The target is a bacterial four-helix bundle copper-binding protein.

Target sequence: MENTVECIEACVECAQACTACADACLSDDAVAELTKCIRANADCADVCDTARVLSRHTGYDANLTRSVLEACAQACKSCGDECDRHGGMHDHCRICAEACRRCEQACRDLISSLG

Starting binder: RFTREQLRRLIRKVRGFLRYLDRRRKRAKRAIKEGDPKKRDRYREILAEAIRDYAMYLERLRELEEELARA

Predicted starting complex, target first:
Amino acid sequence: MENTVECIEACVECAQACTACADACLSDDAVAELTKCIRANADCADVCDTARVLSRHTGYDANLTRSVLEACAQACKSCGDECDRHGGMHDHCRICAEACRRCEQACRDLISSLG
Amino acid sequence: RFTREQLRRLIRKVRGFLRYLDRRRKRAKRAIKEGDPKKRDRYREILAEAIRDYAMYLERLRELEEELARA
């Protein structure tokens, strides 16, 4: 249960951080250079929302839940990597990368607990 | 079953996101009126997303609060 709670918390935080980062990138004067970052953040937020929902239902279909959590961990890794490329110049990217790293680990921890 | 403390943690997190979504909605409304006309359609999409997400997370909050009341 604690791994489940931590994963849900991390997914909510990550969805918020990714949404805020994409919004900030869209408003940036260098938006043309941030298109990949915007897409990565939007995709990550969507996958995090799905992982949040399925994490409450780990007892229903463990294989489906594991697959979604693995996709979420990958989305968080990819988004975090993209945000790190921009974190020196943009605070929202740094904040998003931190949330992505935490969410990636929370997904992996929950996957491990499914056994 | 989540414990009372776990439910309180989740409720705090969802409330935080609801506050963010309320701010997102307000910023999008302002940007539609006063922002870059070239981005106006994108700001309308952001507004629609914020309204939809707020309703969804508000329902999640009600479910968590009901669960806490029974715990």
């Amino acid at each position: 249960m604690e791994n489940t709670v931590e994963c849900i918390e991390a997914c909510v935080e990550c969805a918020q951080a990714c949404t805020a980062c994409a919004d900030a990138c869209l408003s940036d004067d260098a938006v043309a250079e941030l298109t990949k970052c915007i897409r990565a953040n939007a995709d990550c937020a969507d996958v995090c929302d799905t992982a949040r929902v399925l994490s409450r239902h780990t007892g229903y279909d463990a294989n489906l839940t594991r697959s979604v959590l693995e996709a979420c961990a990958q989305a968080c890794k990819s988004c975090g990597d993209e945000c790190d490329r921009h974190g020196g110049m943009h605070d929202h990217c740094r904040i998003c990368a931190e949330a992505c790293r935490r969410c990636e680990q929370a997904c992996r921890d929950l996957i491990s607990s499914l056994g | 079953r989540f414990t009372r403390e776990q439910l309180r943690r989740l409720i705090r997190k969802v409330r935080g996101f609801l506050r963010y979504l309320d701010r997102r909605r307000k910023r999008a409304k302002r940007a539609i009126k006063e922002g870059d006309p070239k981005k106006r359609d994108r700001y309308r999409e952001i507004l629609a997303e914020a309204i939809r997400d707020y309703a969804m997370y508000l329902e999640r909050l009600r479910e968590l609060e009901e669960e806490l009341a029974r715990a």

All structures and binding effects here come from computation rather than experiment.

With Y20H in place, the binder was predicted to engage the target far worse than the starting design, the first baseline. On binder helix 1, Y20 had rested against target Q16, T19 and A20 and hydrogen-bonded to the A20 backbone. The mutant could not be placed reliably, so perhaps the shorter ring anchored this particular sequence too poorly.

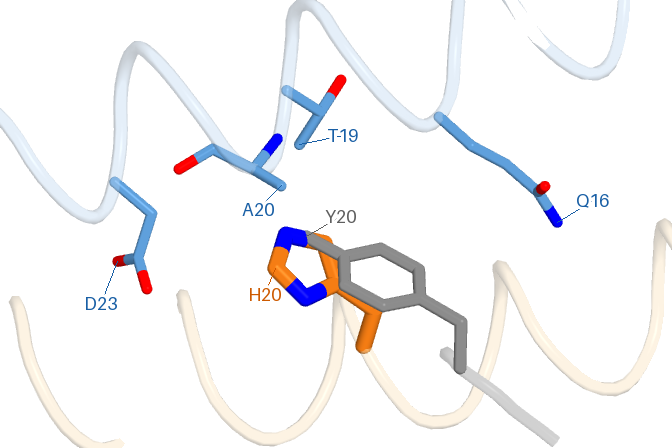
Y20H is shown with the old side chain in gray, the new one in orange, and target Q16, T19, A20 and D23 in blue. Dashes in these pictures mark polar contacts in a single prediction; the discussion ignores those that don't recur across predictions.

For Y20M, the predicted outcome was a large loss of affinity. No dependable binding mode emerged. Methionine is flexible and lacks both a ring and a side-chain hydrogen-bond donor, which may make it a poor substitute on this partly polar patch.

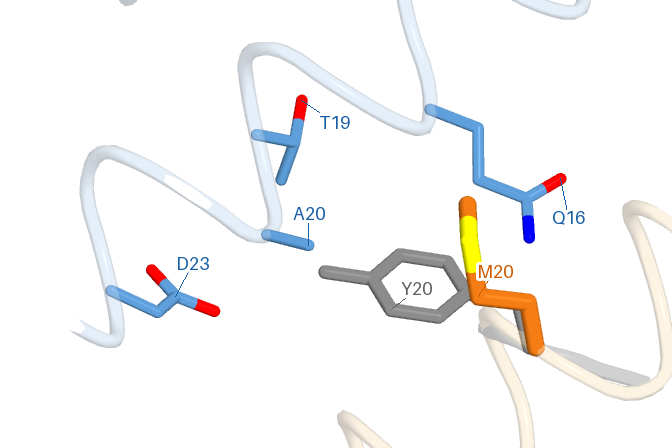
Y20M is overlaid on the earlier design's pose, beside target Q16, T19, A20 and D23.

Judged against the baseline, the R42A design's modelled hold on the target was far firmer. On binder helix 2, alanine touched target L26 just as arginine had, while the salt bridge to target R56 passed from binder E67 to E63. A small nonpolar group may suit that leucine better than a long charged one, though the contacts hardly explain so large a gain. R42A entered the baseline.

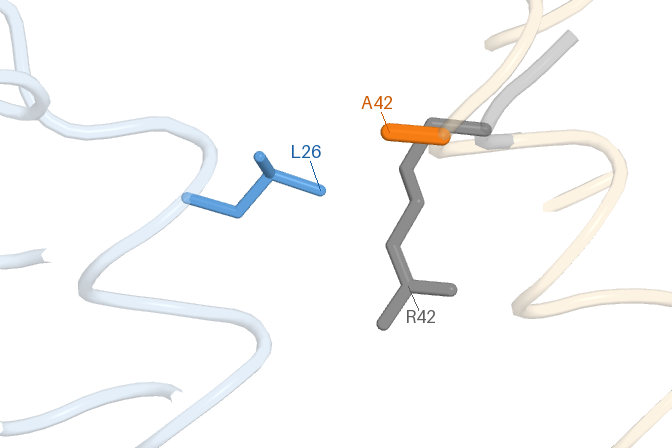
R42A is shown next to target L26.

For the binder carrying K13Y, computed association was strongly disfavored relative to the new baseline. Binder K13 had lain along target E9, V12 and E13, forming a salt bridge with the last. The mutant gave no trustworthy pose, but one possibility is that a bulky ring fits badly where a slender chain ran.

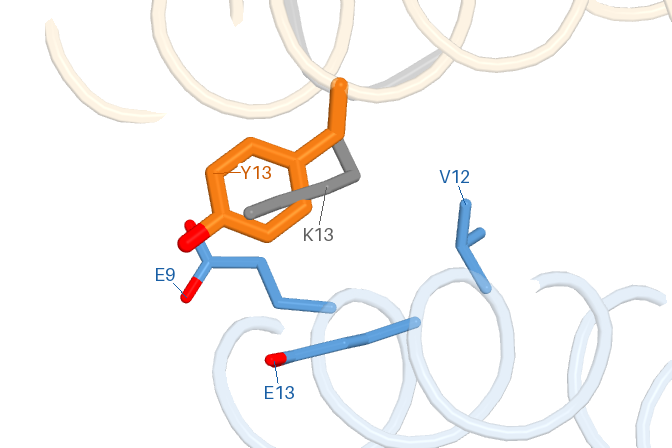
K13Y is shown with target E9, V12 and E13.

For predicted binding, Y20R was very harmful. The tyrosine's contacts around target T19 and A20 gave way to an uncertain placement of the binder. Arginine can donate hydrogen bonds, so that ability alone seems insufficient here.

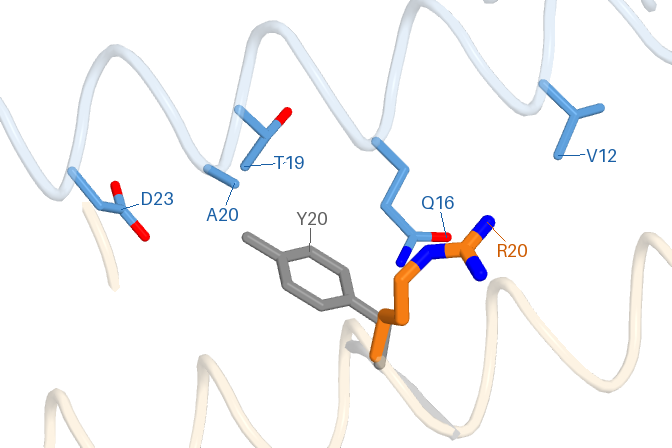
Y20R is superimposed on the earlier pose, near target V12, Q16, T19, A20 and D23.

R60F strengthened predicted binding. On helix 2, binder R60 had sat close to two other positive charges, target R52 and R56. Phenylalanine packed against both and reached target I8, probably replacing repulsion with useful nonpolar contact. Elsewhere, the shifts included a new hydrogen bond from binder Y20 to target D23 and the loss of the salt bridge from binder R9 to target E2. R60F joined R42A in the baseline.

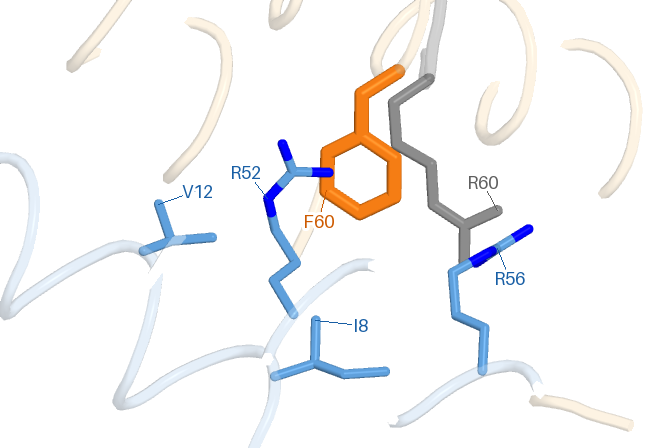
R60F is shown among target I8, V12, R52 and R56.

With F17Y, the target was expected to be engaged about as well as by the baseline. The helix 1 ring stayed against target A15 and Q16, and its packing with T19 became a hydrogen bond. Binder Y57 also gained a hydrogen bond to target R52. Such bonds compete with water, which may be why they brought no clear benefit. The baseline kept F17.

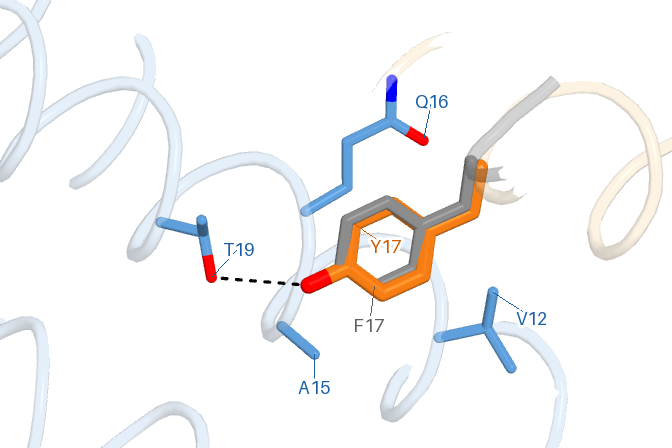
F17Y is shown with target V12, A15, Q16 and T19.

The prediction for F17D, R24K and Y57L together was a steep drop in affinity. Binder F17 had covered target A15, Q16 and T19, binder R24 had formed a salt bridge with target D23, and binder Y57 had touched target V12 and R52 while hydrogen-bonding to D49. No credible complex remained. Removing two interface rings is a plausible cause, but the blame cannot be assigned to any one mutation.

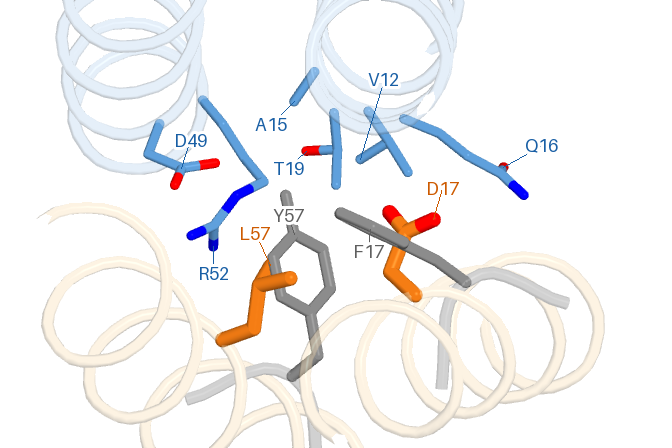
F17D and Y57L are shown with target V12, A15, Q16, T19, D49 and R52.

The K39N design's computed grip was neither firmer nor looser than the baseline's. On helix 2, K39 had hydrogen-bonded to the backbone of target L26. Asparagine made no lasting contact, and binder A42 also lost touch with that leucine, suggesting that both contacts were dispensable. K39 stayed.

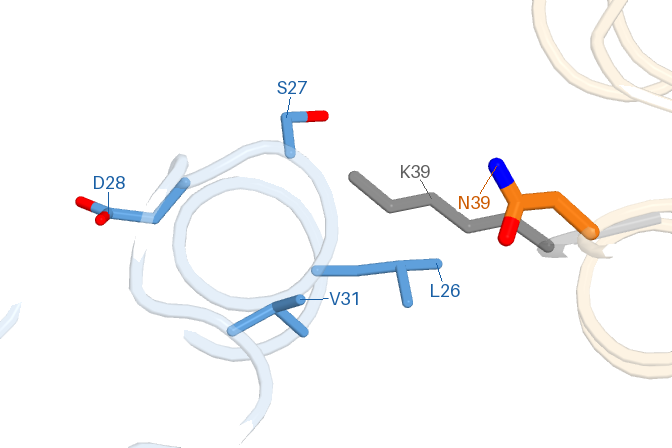
K39N is shown near target L26, S27, D28 and V31.

For the binder carrying F17Y, Y20H and F60W, modelled association was favored over the baseline. Binder Y17 lay against target V12, A15 and Q16, exchanging the phenylalanine's T19 contact for V12. Binder H20 touched target Q16 and A20 and hydrogen-bonded to T19, whereas tyrosine had bonded to D23. Binder W60 kept target I8 and R52, gave up R56, and added V12 and a hydrogen bond to S55.

Tryptophan's larger surface and ring NH could explain the gain, but no design tested it alone. Y20H had been very damaging in the starting sequence, so its effect apparently depended on the surrounding residues. All three mutations went into the baseline.

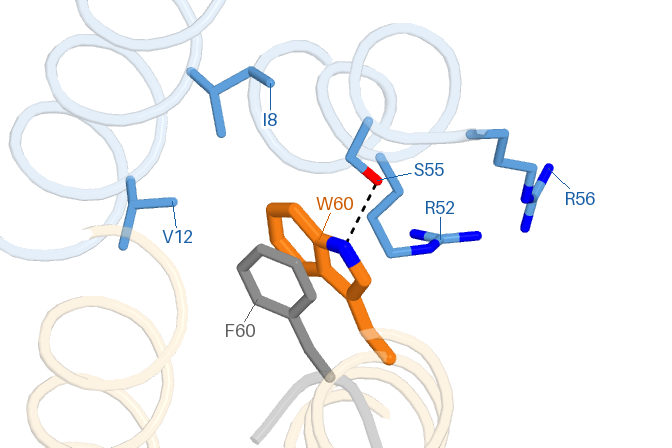
F60W is shown with target I8, V12, R52, S55 and R56.

The binder mutations R23A, E45D and R52E were together inconsequential for predicted binding. Binder R23 had only grazed target Q16, binder E45 had only grazed target R39, and the binder's own R52 had no stable partner. None of the replacements held a contact, as fits positions outside the main interface. Binder D53 no longer sat near the like-charged target D46, to no evident advantage. The set was not kept.

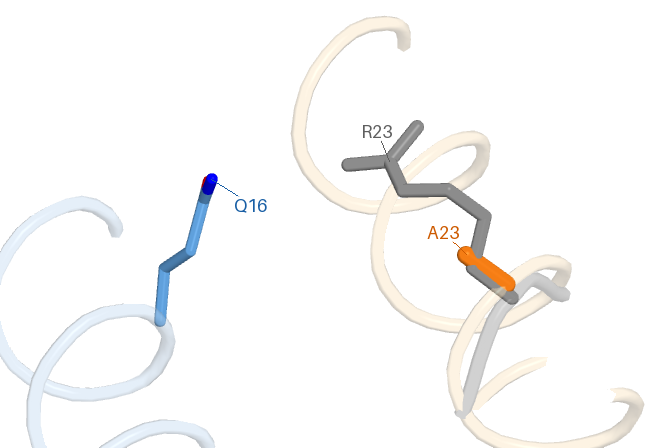
R23A is shown beside target Q16.

I46E left computed binding essentially unchanged. On helix 2, isoleucine had brushed target D23 and L26, while glutamate packed against D23 despite their shared negative charge. Exposure to water may have softened the repulsion. The baseline retained I46.

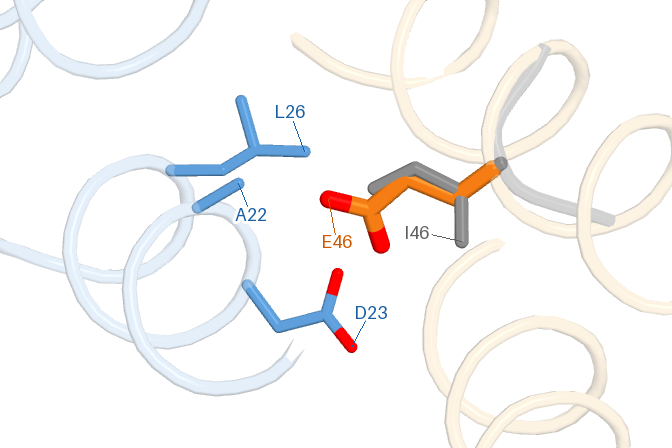
I46E is shown with target A22, D23 and L26.

With K13E in place, predicted engagement roughly matched the baseline. Glutamate still lay against target E9 and E13, but it lost the V12 contact and the salt bridge and brought like charges together. The contacts do not explain this tolerance. It does suggest that the earlier K13Y loss owed more to shape than to charge, although the background sequence differed. Lysine was retained.

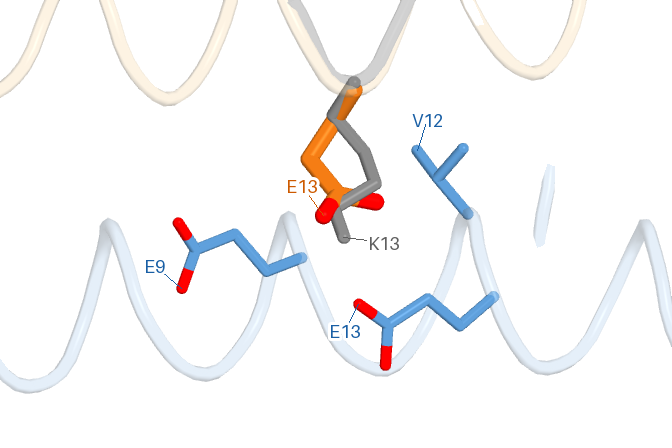
K13E is shown facing target E9, V12 and E13.

For Y43T, the prediction was no real change in affinity. The helix 2 tyrosine had leaned on target L26, which the shorter threonine scarcely reached. That packing seemingly contributed little, and the mutation was not carried forward.

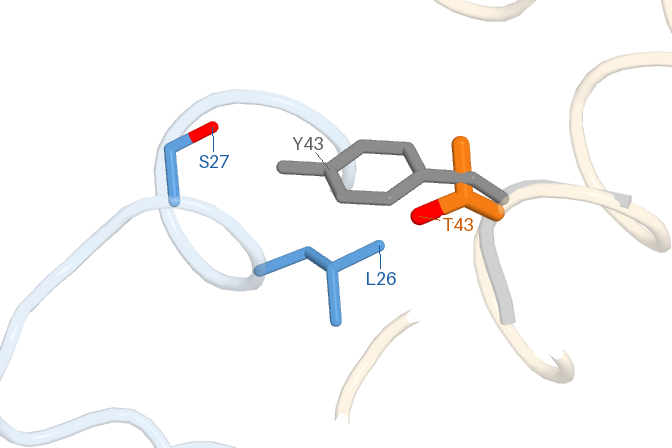
Y43T is shown near target L26 and S27.

Compared with the baseline, the M56H design's modelled hold was about equally firm. On helix 2, methionine had contacted target D49 and R52. Histidine kept only R52, which binder Y57 now touched as well, possibly making up the difference. M56 stayed.

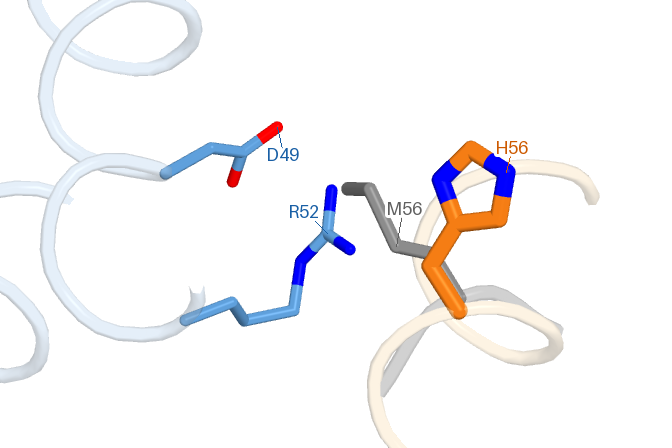
M56H is shown with target D49 and R52.

For the binder carrying R1G, expected association was on par with the baseline. Both residues, in the binder's N-terminal loop, made only glancing contact with target M1, so there was probably little to gain or lose. The mutation was not adopted.

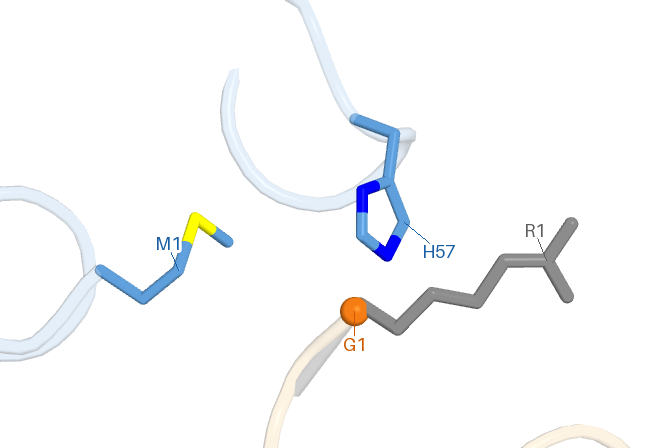
R1G is shown near target M1 and H57.

The best design overall carried F17Y, Y20H, R42A and R60W relative to the start, and was predicted to bind far better, with a confidently modelled interface.

Final binder: RFTREQLRRLIRKVRGYLRHLDRRRKRAKRAIKEGDPKKRDAYREILAEAIRDYAMYLEWLRELEEELARA

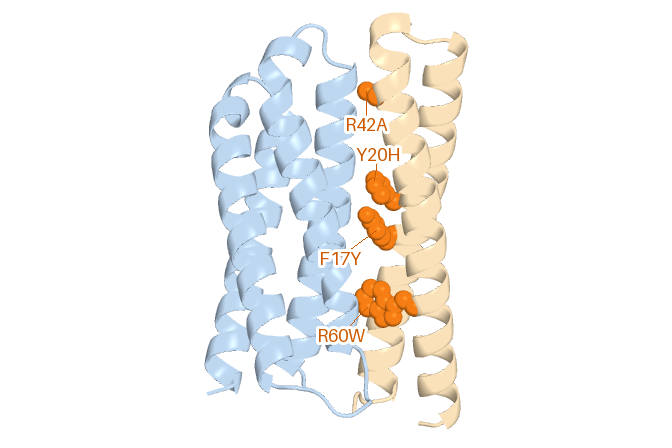
The final complex is shown with the target in pale blue, the binder in pale orange, and side chains that differ from the start as orange spheres.

For this target, the predictions favor an aromatic residue at binder position 60, against target I8 and R52, and a small one, alanine, at position 42 near target L26. Arginine did worse at both. They also favor rings along helix 1, facing the target stretch from V12 to A20: phenylalanine or tyrosine at 17, and a hydrogen-bonding ring at 20. Tyrosine served at 20, whereas histidine did well only in a design that also had Y17, A42 and W60.

Binder R24 opposite target D23 and binder Y57 opposite target D49 are prudent to keep, though they were only changed together with position 17. Binder F2, Q6, R9 and L10 contacted the target's N-terminal stretch but were never varied. The substitutions tried at binder positions 1, 23, 39, 43, 45, 46, 52 and 56 made little predicted difference, and position 13 accepted a flexible chain of either charge. The predictions argue against tyrosine at 13, methionine or arginine at 20, and the combination of F17D, R24K and Y57L.